Engineer: The target is AMP nucleosidase from Gammaproteobacteria: MKSAGIFLSSRTPTFEINSDLEIFAEFLAKANIKLIYGGGKCGLMGKISEAVSKSKGKIKGITLPMFNDIGVTPSYLDELEIEENFYLRKKSLIDQSDFIVIMPGGVGTADEFFDAFNHLSLGLISKSIYIYNKNDCWTDLLKWIEKNIELNMLSKMPDSVYVSHSIDELIETIQANEV

The starting minibinder is: GMKKIKKLVSKYPDGVRKGLIKVARNFKKAVKAVRKAAKENNLSDEERRAMALEQLPGAIDEAYVLYGMKEDDLKELFKLFAEIVDSDDDDDDD

Analyst: All structures and binding effects here are computed predictions, with no experimental measurements behind them.

Engineer: The first trial is L74→W, in the binder's fourth helix. What happens?

Analyst: Predicted binding is reduced, so the start remains the working design. Tryptophan rests against target F86, as leucine does. The binder gains nonpolar contacts with target F67 and I70, but its E54 and Q55 lose hydrogen bonds to target T12 and R11. The bulky ring may shift how the binder sits.

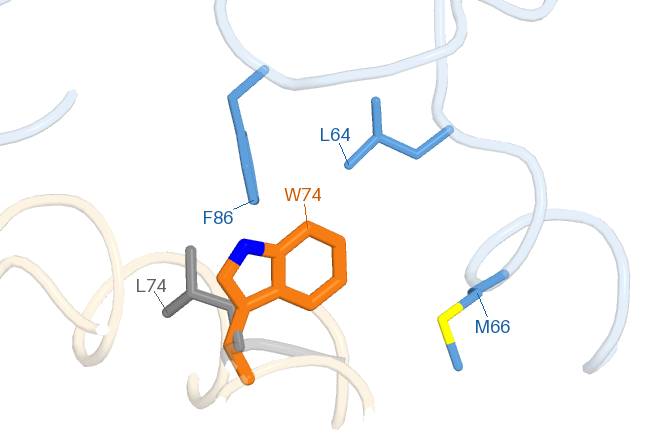
L74→W near target L64, M66 and F86, with the old side chain gray, the new one orange and target residues blue. Dashes in these pictures mark polar contacts in a single prediction; the discussion ignores those that don't recur across predictions.

Engineer: What about P57→I + F78→V, in the third and fourth helices?

Analyst: The pair is predicted to boost binding and enters the working design. Isoleucine keeps proline's contacts with target S10 and F67 and adds C42 and V72. Valine holds target M66 and I70 but gives up F67, which binder I60 now reaches. Nonpolar surfaces may fit together better, though neither substitution can be credited alone.

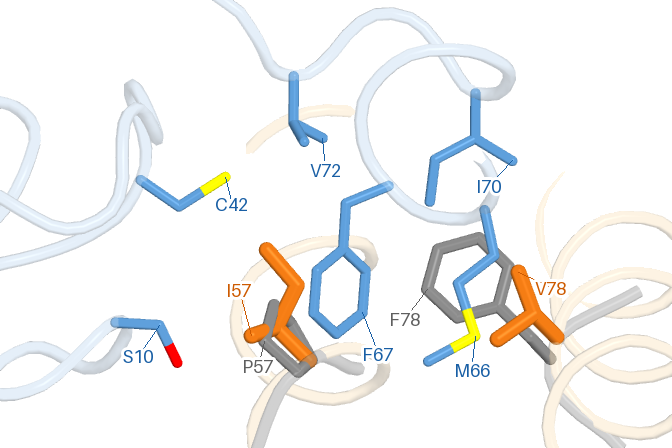
P57→I + F78→V with target S10, C42, M66, F67, I70 and V72.

Engineer: And E54→A + D61→E, both in the third helix?

Analyst: This is a predicted gain, and both are kept. Alanine gives up glutamate's hydrogen bonds to target T12 and G43, leaving a backbone hydrogen bond to S10. The longer E61 still meets target G108 and also reaches F86. That reach might help, as might removing a charge from beside the target's loops.

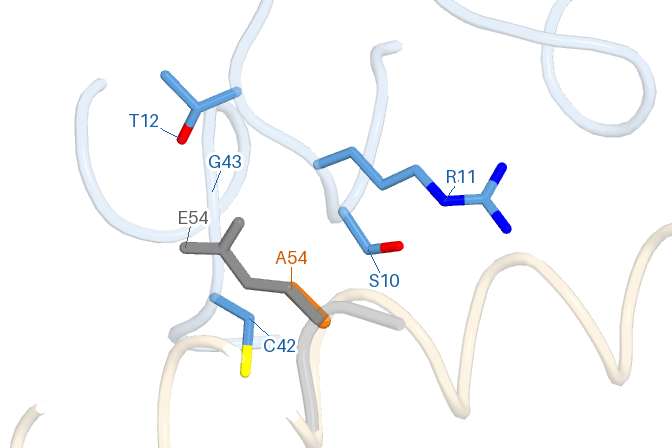
E54→A with target S10, R11, T12, C42 and G43.

Engineer: How does Q55→P + L74→F fare?

Analyst: It is far less likely to bind, by the model, and is dropped. Binder Q55 hydrogen-bonds to target R11, and L74 nestles against target M66 and F86; the variant has no reliable placement. Proline cannot make glutamine's bond and tends to disrupt helices, while phenylalanine may crowd its neighbours.

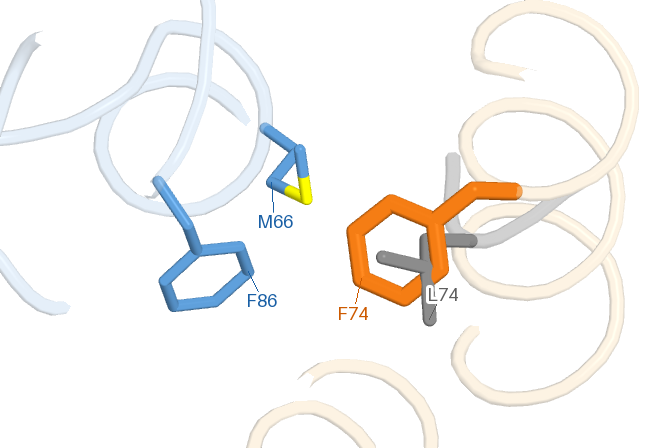
L74→F with target M66 and F86.

Engineer: What does L66→Y do, in the third helix?

Analyst: It is predicted to weaken binding sharply, so leucine stays. Leucine lies against target V107, whereas with tyrosine the model cannot settle on a binding position. A rigid, hydroxyl-tipped ring probably suits this nonpolar spot poorly.

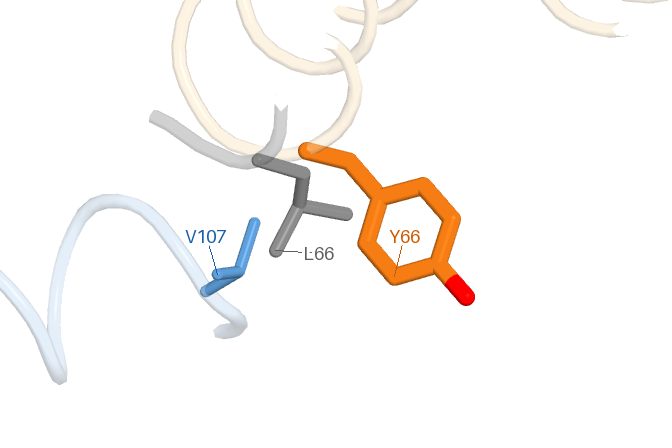
L66→Y with target V107.

Engineer: And L66→F + V78→Q?

Analyst: That is a large predicted loss, and neither is kept. Phenylalanine still touches target V107, and glutamine still touches target M66 and I70, but binder L56 and K75 lose those last two partners. The ring may be too bulky, or the polar amide may be unwelcome on a greasy patch.

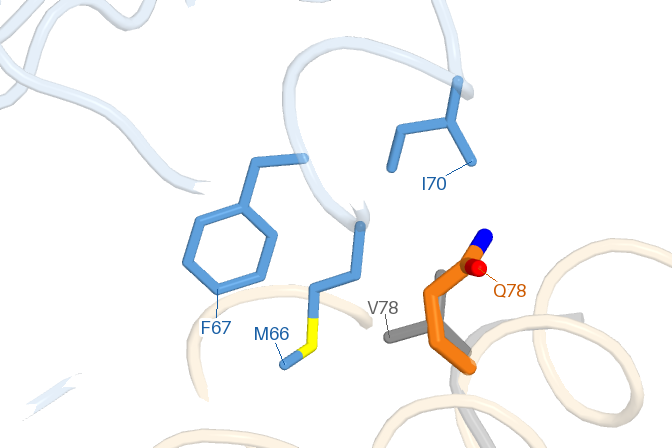
V78→Q near target M66, F67 and I70.

Engineer: What comes of A54→E + E61→S?

Analyst: Predicted binding is greatly reduced, so the working design stands. Glutamate recovers its hydrogen bonds to target T12, but binder Q55 loses its bond to target R11. Serine loses target F86 and only grazes V107 and G108. Both better outcomes in these comparisons pair A54 with E61, without showing which matters more.

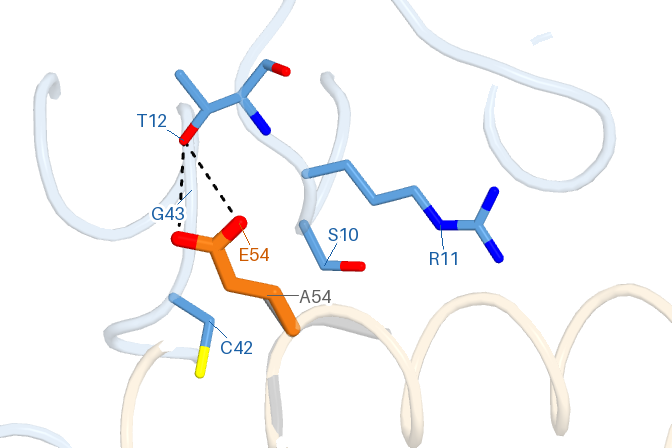
A54→E with target S10, R11, T12, C42 and G43.

Engineer: How about L56→S + E62→N + L66→Y?

Analyst: Together they are predicted to diminish binding severely, leave no dependable pose, and are discarded. Serine shortens the side chain touching target I70, and neutral asparagine cannot form E62's salt bridge with target R11. Since L66→Y alone causes a large predicted loss, the other two cannot be judged here.

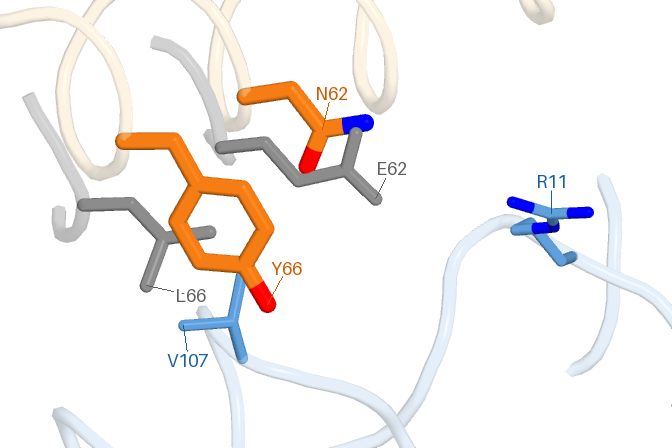
E62→N + L66→Y with target R11 and V107.

Engineer: What does A50→L do, in the third helix?

Analyst: It is predicted to strengthen binding and joins the working design. Alanine only brushes target C42, while leucine settles against both K41 and C42, and binder A54 now meets C42 too. The larger nonpolar side chain probably fills spare room beside this loop, where lysine's hydrocarbon stem offers a compatible surface.

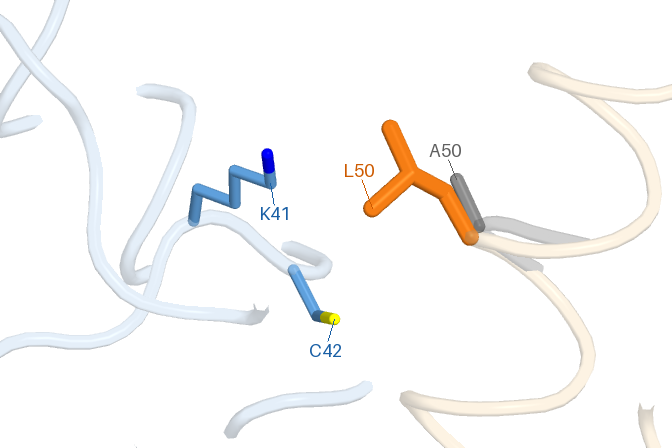
A50→L with target K41 and C42.

Engineer: And L50→H + L53→G + G58→N?

Analyst: The variant is much less likely to bind, by the model, and is set aside with its placement uncertain. Histidine brings polarity beside target K41 and C42, and glycine removes the side chain touching target V72. Asparagine adds bulk where G58 skims target S10 and R11. Any of these could contribute.

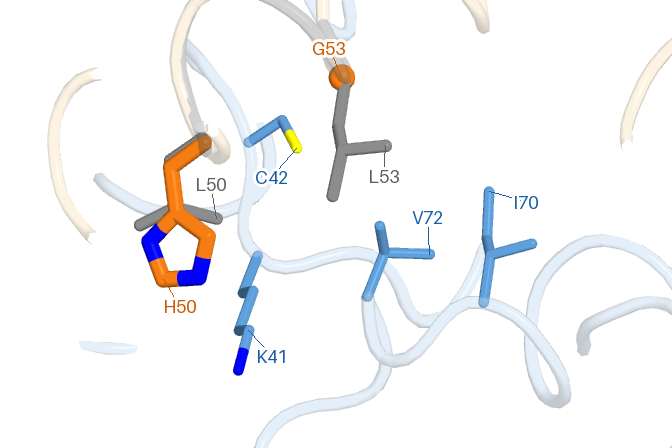
L50→H + L53→G, overlaid on the earlier design's pose, with target K41, C42, I70 and V72.

Engineer: What happens with Y64→S, in the third helix?

Analyst: Predicted binding is reduced, and tyrosine is retained. Serine still contacts target F86, but binder E71 loses its hydrogen bond to that residue's backbone. Tyrosine's broad ring probably covers F86 better and may help keep E71 in position.

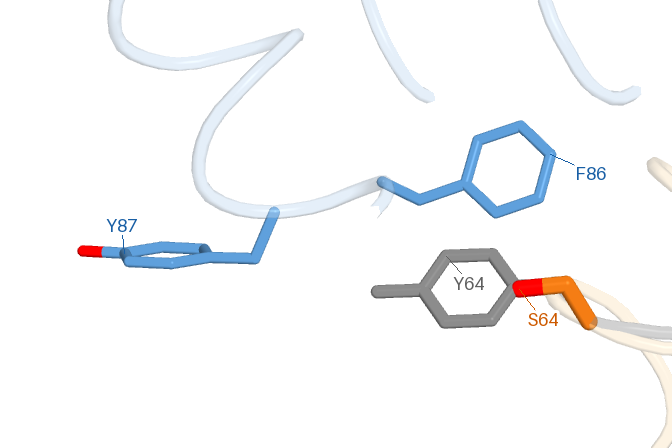
Y64→S with target F86 and Y87.

Engineer: How does Q55→M + I57→V + V78→M fare?

Analyst: It gives a steep predicted loss and is not adopted. M55 touches target R11 without glutamine's hydrogen bond, and binder E62's salt bridge to R11 disappears. The shorter V57 loses target V72. M78 adds target F67, but binder L56 loses target I70. Weaker polar anchoring and poorer packing are both plausible causes.

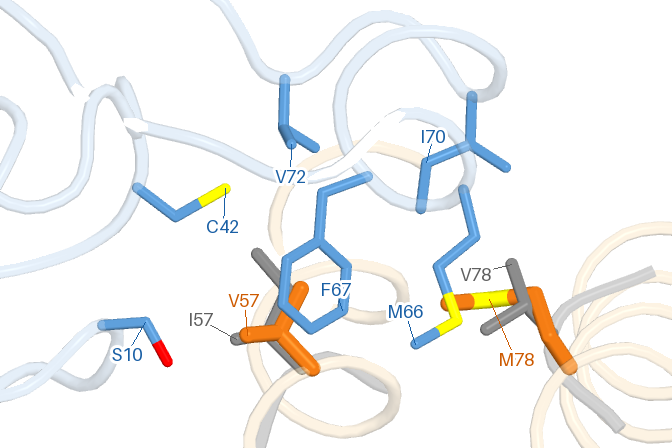
I57→V + V78→M with target S10, C42, M66, F67, I70 and V72.

Engineer: And L56→M by itself?

Analyst: It is predicted to diminish binding, so leucine remains. Methionine preserves the contact with target I70, yet binder V78 loses I70 and binder K75 loses target M66. Leucine's branched shape may support the neighbouring helix better than a flexible chain does.

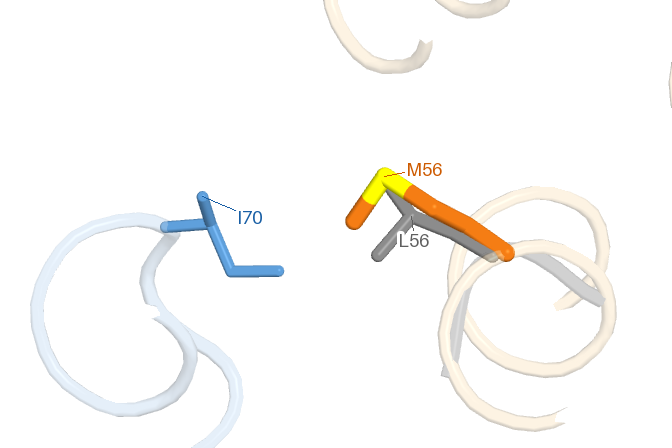
L56→M with target I70.

Engineer: What about K3→R + M51→K + F81→Y, in the first, third and fourth helices?

Analyst: Predicted binding is improved, and all three enter the working design. None of these positions touches the target consistently, before or after. Binder Q55 does lie more closely along target R11, but the contacts don't really explain the gain.

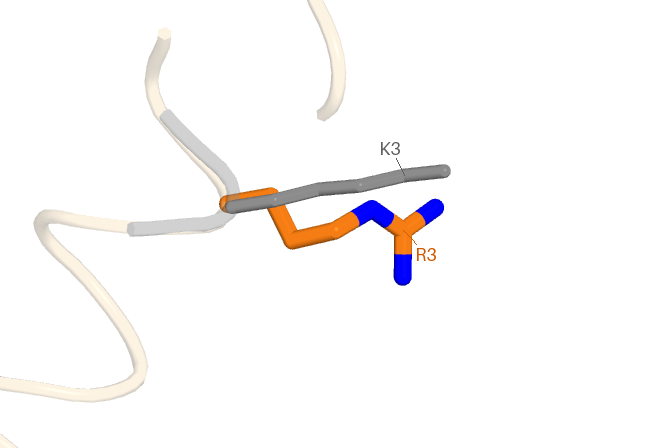
K3→R, with no target residue near enough to be drawn.

Engineer: What does Q55→K + V65→A do?

Analyst: It is predicted to weaken binding greatly, and both are dropped. Lysine loses glutamine's hold on target R11, perhaps because like charges repel. Alanine keeps target V107 but loses D111. The binder's E62 salt bridge and A54 backbone hydrogen bond also vanish, suggesting the whole grip on the loop around target R11 loosens.

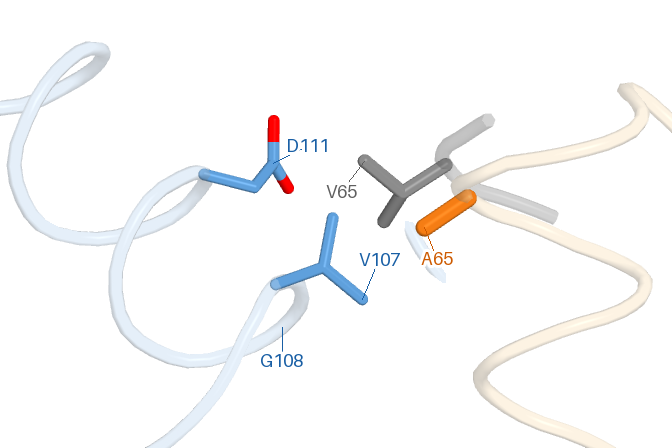
V65→A with target V107, G108 and D111.

Engineer: And R49→M + L56→R + E62→I?

Analyst: This is a heavy predicted loss with no trustworthy pose, so the working design is unchanged. Methionine cannot make R49's hydrogen bond to the backbone of target I70, arginine puts a charge by I70's nonpolar side chain, and isoleucine cannot form a salt bridge with target R11. Their separate effects are unknown.

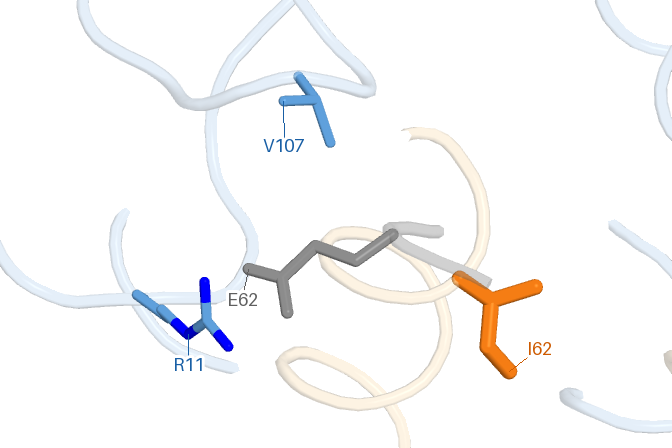
E62→I, overlaid on the earlier design's pose, with target R11 and V107.

Engineer: Which design is best overall?

Analyst: The one carrying K3→R + A50→L + M51→K + E54→A + P57→I + D61→E + F78→V + F81→Y. It has a confidently modelled interface and is predicted to bind far better than the start: GMRKIKKLVSKYPDGVRKGLIKVARNFKKAVKAVRKAAKENNLSDEERRLKALAQLIGAIEEAYVLYGMKEDDLKELVKLYAEIVDSDDDDDDD

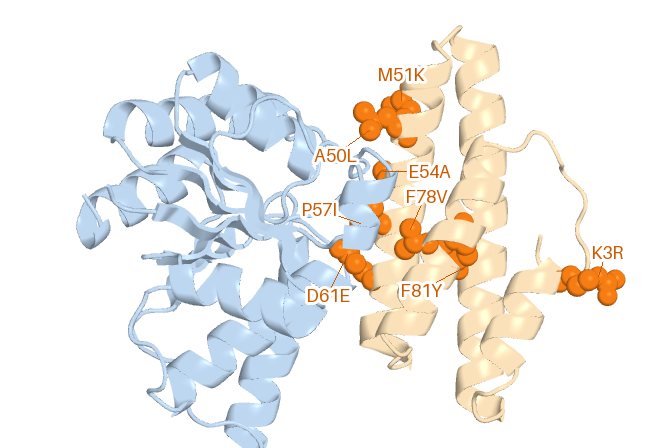
The final complex, with the target pale blue, the binder pale orange and side chains that differ from the start as orange spheres.

Engineer: What does this target want from a binder?

Analyst: The predictions favor well-fitted nonpolar side chains on the binder's third and fourth helices. Binder L50 covers target K41 and C42; L53, L56, I57, I60 and V78 cover the patch formed by target M66, F67, I70 and V72. Binder Y64 and L74 meet target F86, while V65 and L66 meet target V107.

Polar anchors surround that packing: neutral Q55 and acidic E62 on target R11, and R49 and E71 on the target backbone at I70 and F86. A small residue at binder position 54 is favored together with glutamate at 61.

The predictions argue against aromatic rings at binder positions 66 and 74, serine at 64 and methionine at 56. Giving up R11's partners also looks costly, though that evidence comes only from combined substitutions.